# Side-chain swaps in a nanobody against an ATP-binding protein

The target, an ATP-binding protein or one domain of it: MKFRSILAGATALALLATSAFATDYLGGAVKSTDIGGKMVLTDANGMTLYTFDKDTNGDGKSVCNDDCAAKWPPLAADAGAAAEGDFTLVTRDDGSTMWAYKGWPLYYWYEDTAPGDISGDGVGGVWHLAIE

The starting nanobody, numbered sequentially along its chain: EVQVVESGGGLVQPGGSLRLSCAASGFTSSLRLVAFGWYRQAPGNQHERVAIIGKMGWTKYPDSVKGRFTISRDNAKNTGYLQMNSLKSEDTAVYYCATLFLDDDNTDVYYWGQGTQVTVSS

Predicted structure:
């Protein structure tokens, strides 16, 4: 059902409109989703993305390589992808390309198993949800 | 006790193929399996990592094997695999499986297999 006219006069009903909270970026490859009252970036499948405090904002590099990347895999960008809006490209040590948001490279956490999992938040004190 | 067991090595002619397997077992829930890595060592050389695969499928290869070697894993079986194609005499080495775990303190813990010989010779 399209529009719900039950909005008339009921303050509690305005709290049910959640579809306007999801925003697509990069043609749907990245989404912004409300998780726990925060606008969290996810991939197309709803898997949570994270940032790493040891990266340097905006330097076009990732310091999470090798075994770090086995735990925190990068959000890969297609060959030939171009920067778009707040999303820029990072060339990794192996020559592959990953996405960054507002200068922060974006990663998964390997123990997240389902969309909406956020078990990587706060790991080591240096890993955080990627917040819009 | 954690066990890491390699298999699949052998003698093969140049241009041939081999598939190595690495089974991890005997670990408790306090160790969370992260990755399989394959290393090789020829006499007189240092170890070289030739492939790594994370639980979510991220992989990395050095240029020396890129395009010829493919790492894979079966998460349900805790087993990693290395498909080696277009083998060259330079690929002759002992191949070791290394498994990366994360302990309860989120510290990296490695377990190594005994190694399996790969010999590429006409």

All structures and binding effects here come from computation, not measurement.

## D108E

Problem: Binder D108, in CDR3, forms a salt bridge with target K71 while sitting near the like-charged target D67. Does D108E retain, exceed or fall short of the binding of the parent, the best design so far?

Solution: It is predicted to fall far short, and no reliable pose emerges. Glutamate keeps the charge but reaches farther, so the placement of that charge may matter.

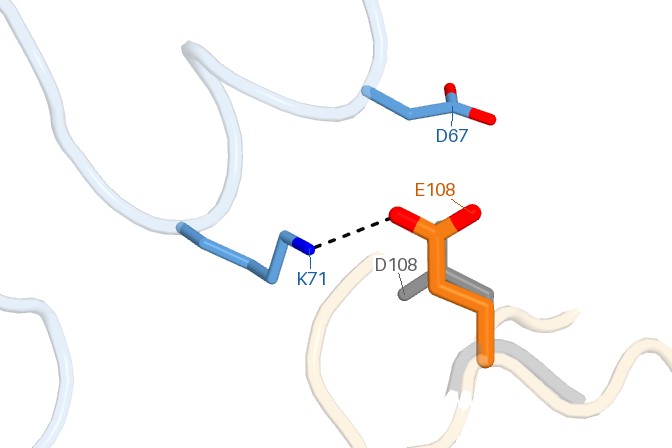
D108E beside target D67 and K71, with the old side chain gray, the new one orange and target residues blue. The close-ups each come from a single predicted structure, whose polar contacts are dashed; the text goes by what most predictions agree on, which may be fewer bonds.

## R32H

Problem: Binder R32, in CDR1, lies against target E111 and forms a salt bridge with it. Would you expect R32H to help the binder engage?

Solution: No, it should hinder engagement severely. The binding geometry becomes uncertain. Shorter and mostly uncharged, histidine is probably a poor partner for the glutamate.

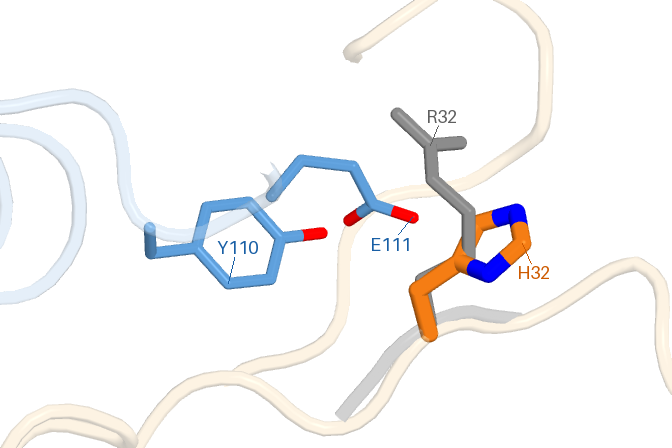
R32H with target Y110 and E111.

## Y110A

Problem: The binder's Y110, in CDR3, rests on target D67 and hydrogen-bonds to it. Verdict on Y110A?

Solution: Strongly detrimental in the prediction, with no dependable complex to inspect. Alanine has neither ring nor hydroxyl, so both interactions presumably disappear.

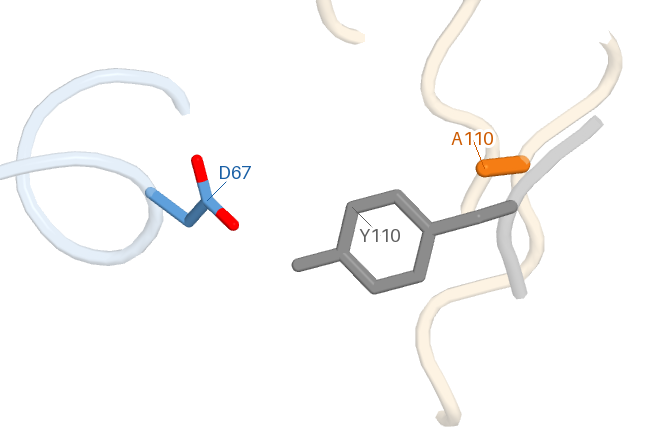
Binder Y110A with target D67.

## W58R

Problem: Binder W58, in CDR2, spreads across target D66, A69, A70, P73 and P74. Is binding lost with W58R?

Solution: Yes, predicted binding declines steeply, and the pose is unresolved. Arginine could pair with the aspartate, but likely covers the nonpolar alanines and prolines poorly.

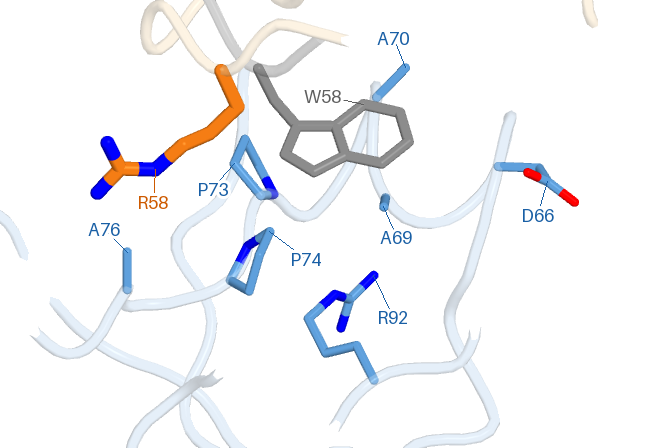
W58R with target D66, A69, A70, P73 and P74.

## D108V

Problem: D108V removes the binder's negative charge near target K71 and D67. Does this variant match, beat or trail the parent?

Solution: It is predicted to trail badly, without a trustworthy pose. Any relief from repulsion by target D67 seems too small to repay the lost salt bridge. Taken with D108E, this suggests that both charge and shape count.

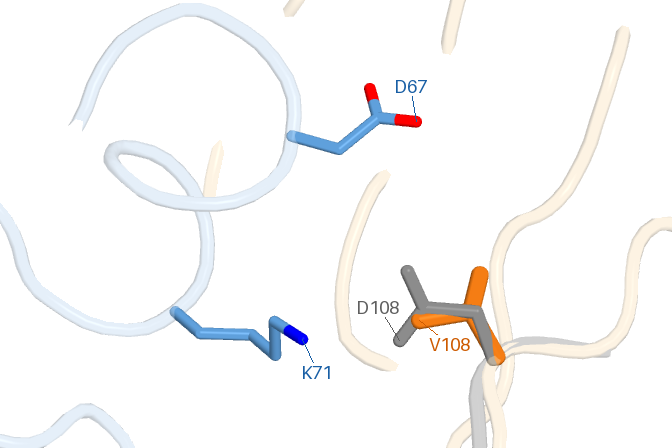
D108V laid onto the parent's pose, with target D67 and K71.

## V34L

Problem: Binder V34, in CDR1, nestles against target A70, K71 and Y110. Would you expect V34L to help?

Solution: No, it should greatly hinder engagement. The nanobody cannot be placed with confidence. Leucine is also hydrophobic, so its larger size or different branching is the likely trouble.

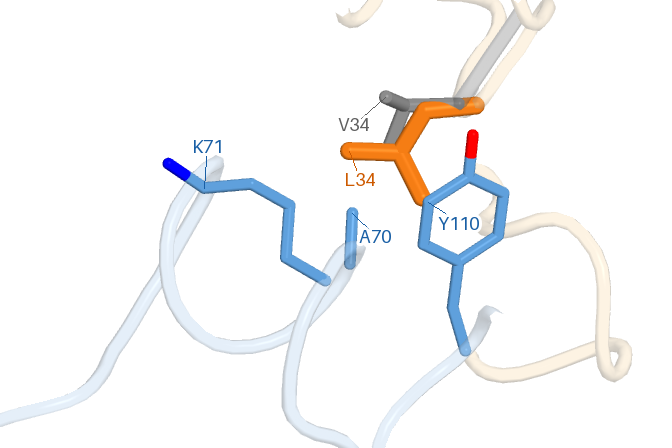
V34L with target A70, K71 and Y110.

## W58I

Problem: W58I puts a branched hydrocarbon where the binder's tryptophan covers target D66 and the alanine and proline patch. What is the verdict?

Solution: Highly detrimental to modelled binding, with no settled pose. Hydrophobicity alone seems insufficient without a broad, flat ring system.

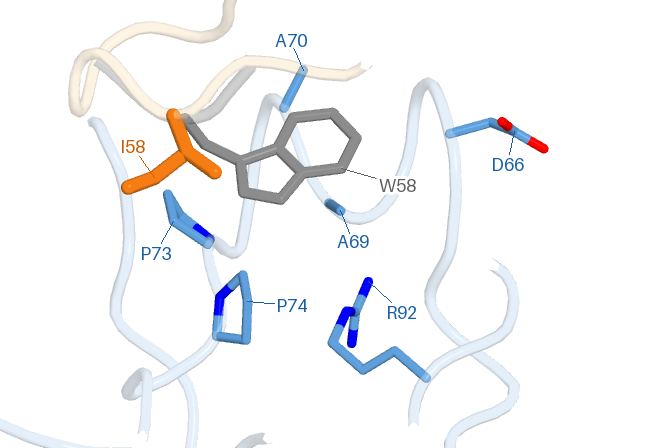
W58I overlaid on the parent's pose, with target D66, A69, A70, P73 and P74.

## M56L

Problem: Binder M56, in CDR2, contacts target P73, Y108 and Y110. Is binding lost with M56L?

Solution: No, predicted binding improves, and this variant becomes the parent. L56 keeps target P73 and Y110 but gives up Y108, while binder K60 gains a salt bridge with target D93. Less flexible than methionine, leucine may settle against these rings at lower cost, and the added bridge may also contribute.

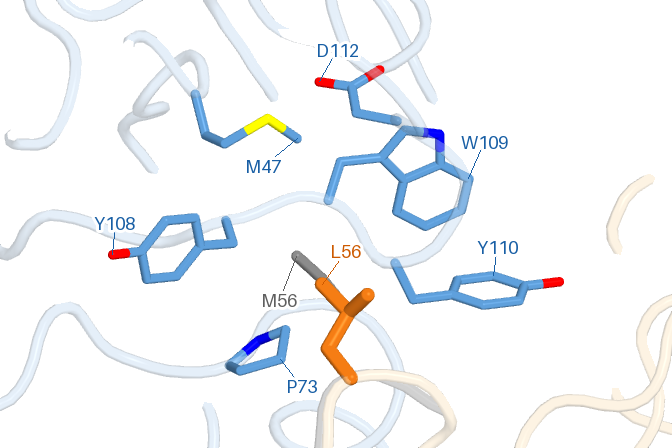
M56L with target P73, Y108 and Y110.

## A35L

Problem: Binder A35, in CDR1, only grazes target A70. Determine whether A35L retains, exceeds or falls short of the new parent's binding.

Solution: It falls far short in the prediction. L35 reaches target D67 and A70, and binder I52 picks up target D66. However, binder V34 loses its packing against target A70, as does binder Y110 against target D67. The added bulk seems to disturb contacts worth more than those it creates.

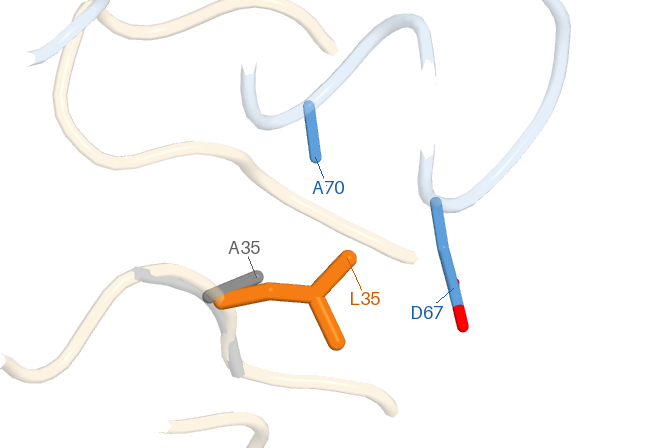
A35L with target D67 and A70.

## L100R

Problem: Binder L100, in CDR3, leans on target D67. Would you expect L100R to aid engagement?

Solution: No, it should be a major hindrance, and no convincing pose is found. Despite its complementary charge, arginine may be too long for this spot or be repelled by nearby target K71.

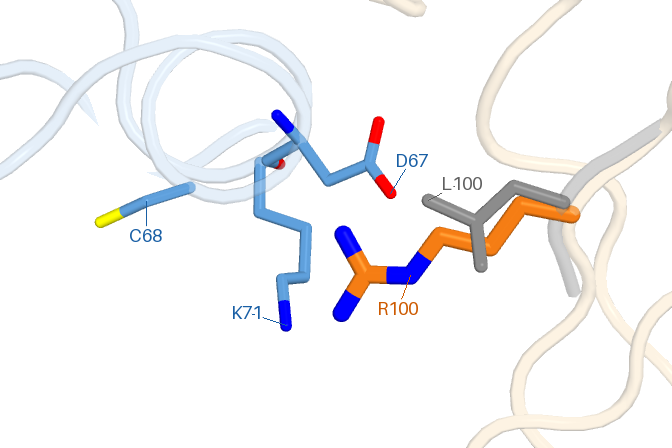
L100R laid onto the parent's pose, with target D67, C68 and K71.

## G54P

Problem: Binder G54, in CDR2, makes only glancing contact with target A70. Verdict on G54P?

Solution: Very detrimental, as computed, leaving the complex ill-defined. Proline restricts the backbone and may distort the loop that presents binder L56 and W58.

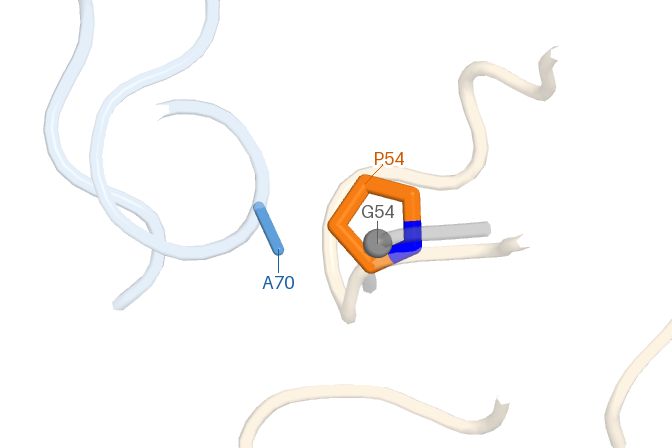
G54P with target A70.

## W58D

Problem: W58D places a small acid where the binder's tryptophan meets target D66 and the adjoining nonpolar patch. Is binding lost?

Solution: Yes, it is expected to drop sharply, and the pose becomes unreliable. Lost coverage is the likely cause, perhaps compounded by repulsion from target D66.

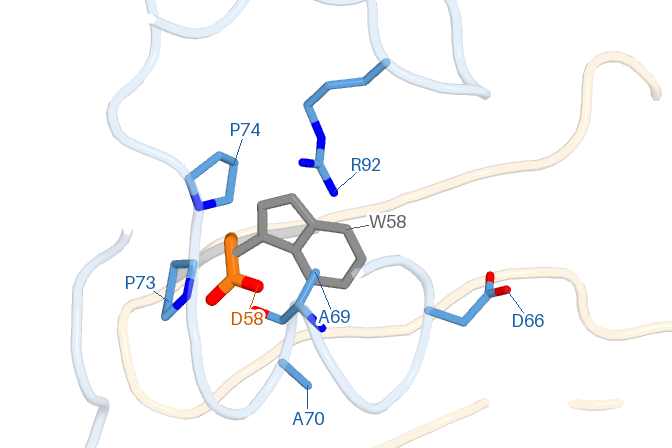
W58D overlaid on the parent's pose, with target D66, A69, A70, P73 and P74.

## W58L

Problem: W58L offers leucine to the target alanines and prolines beneath binder W58. Does the variant equal, surpass or lag behind the parent?

Solution: It lags far behind in predicted binding, with no clear docking position. Leucine branches differently from isoleucine, but apparently neither can span this surface.

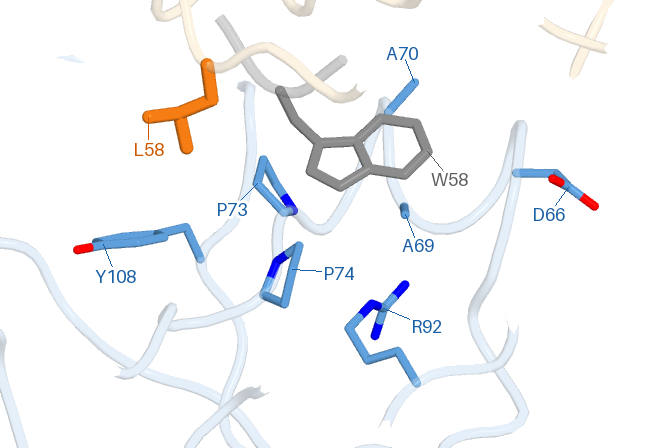
W58L with target D66, A69, A70, P73 and P74.

## W58N

Problem: W58N brings a neutral amide to the binder position facing target D66, A69, A70, P73 and P74. Should it help?

Solution: No, engagement should suffer greatly, and the pose is again in doubt. Since asparagine resembles aspartate without the charge, the missing tryptophan surface looks like the common problem.

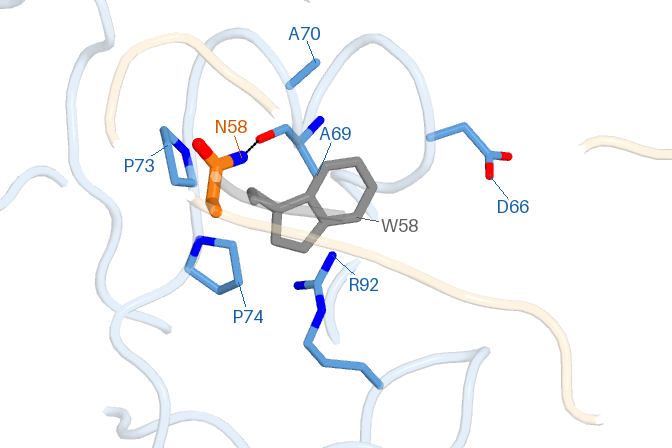
W58N with target D66, A69, A70, P73 and P74.

## V34I

Problem: V34I adds a carbon to the binder side chain touching target A70, K71 and Y110, while keeping valine's branch point. Verdict?

Solution: Strongly detrimental to predicted binding. I34 touches the same residues, and binder R32 even gains a hydrogen bond to target Y110, so the contacts do not explain the drop. A tight size limit would fit both this result and V34L.

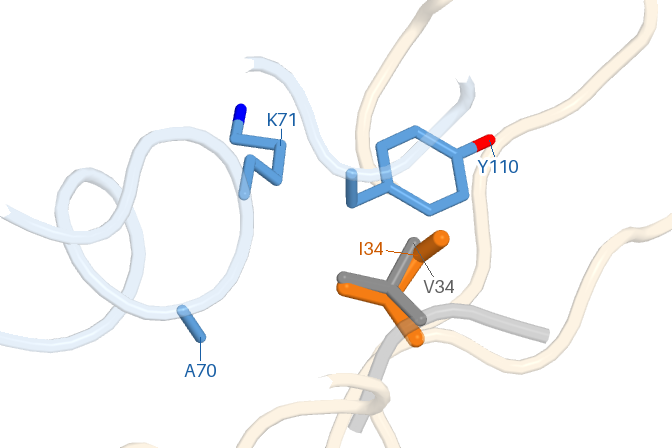
V34I with target A70, K71 and Y110.

## K60D

Problem: Binder K60, in CDR2, forms salt bridges with target D66 and D93. Is binding lost with K60D?

Solution: Yes, modelled binding declines. The bridges vanish, and D60 sits close to target D66 and D94, where like charges probably repel.

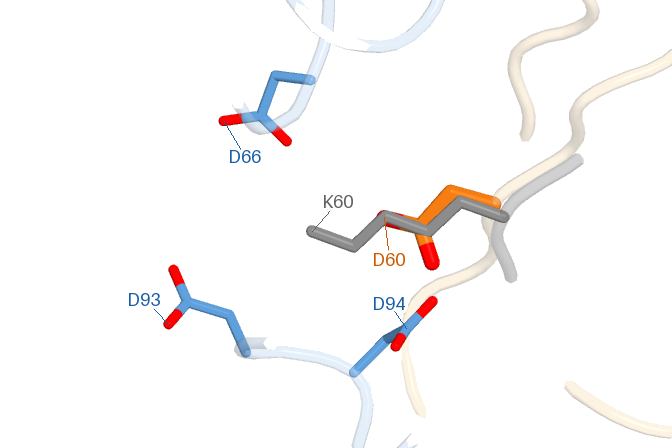
K60D with target D66, D93 and D94.

## K60S

Problem: K60S trades that same lysine, paired with target D66 and D93, for a small, neutral side chain. Does the variant retain, exceed or fall short of the parent's binding?

Solution: It is predicted to exceed it, and becomes the parent. S60 hydrogen-bonds to target D94, and binder framework residue K66 gains a hydrogen bond to that aspartate's backbone. Binder R49 shifts its salt bridge from target D67 to D66. Serine may let the acidic loop approach without the repulsion that aspartate brings.

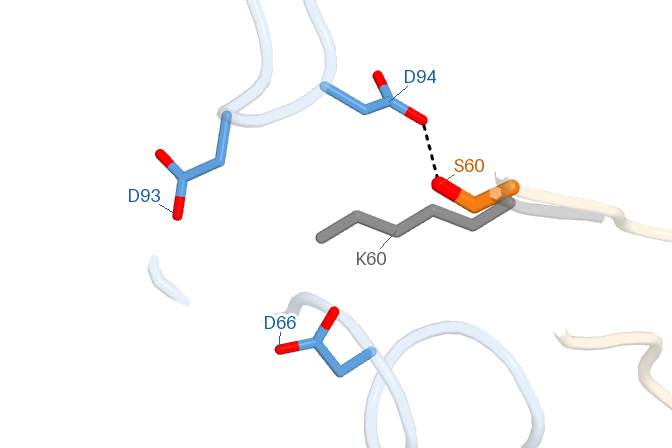
K60S with target D66, D93 and D94.

## Y110L

Problem: Binder Y110 still lies against target D67 and hydrogen-bonds to it. Would you expect Y110L to help?

Solution: No, it should hinder engagement badly. L110 makes no lasting contact with the target. As with alanine, the likely cost is losing the ring and the hydroxyl it positions.

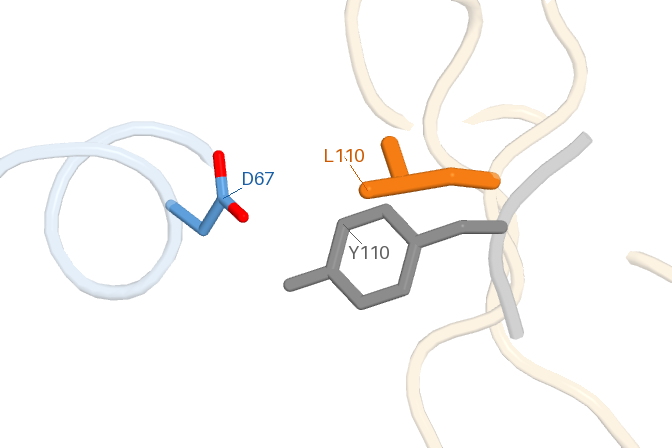
Binder Y110L with target D67.

## The design with M56L and K60S

The best design carries M56L and K60S, and is predicted to bind far better than the starting nanobody, with a confidently modelled interface.

Its sequence: EVQVVESGGGLVQPGGSLRLSCAASGFTSSLRLVAFGWYRQAPGNQHERVAIIGKLGWTSYPDSVKGRFTISRDNAKNTGYLQMNSLKSEDTAVYYCATLFLDDDNTDVYYWGQGTQVTVSS

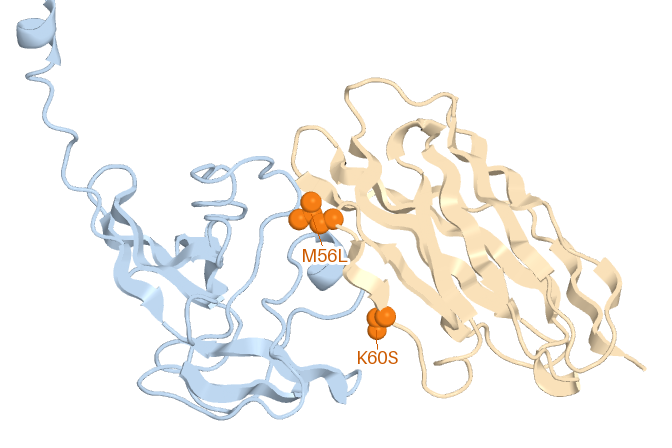
The final complex, with the target pale blue, the binder pale orange and the M56L and K60S side chains as orange spheres.

## What this target wants from a binder

The predictions favor a closely fitted nonpolar core. Binder position 58 wants tryptophan over target A69, A70, P73 and P74, and none of the aliphatic, polar or charged replacements tried comes close. Leucine is preferred to methionine at binder position 56, and valine to its larger relatives at 34.

Around that core, they favor precisely placed polar partners: binder R32 for target E111, binder D108 for target K71, and binder Y110 for target D67. At binder position 60, a small hydrogen-bonding serine suits the target's aspartates better than lysine does.

On the binder, the predictions argue against extra bulk at 34 and 35, proline at 54, an acid at 60 and arginine in place of L100. Opposite charges and added contacts appear to help only when the side chain also fits.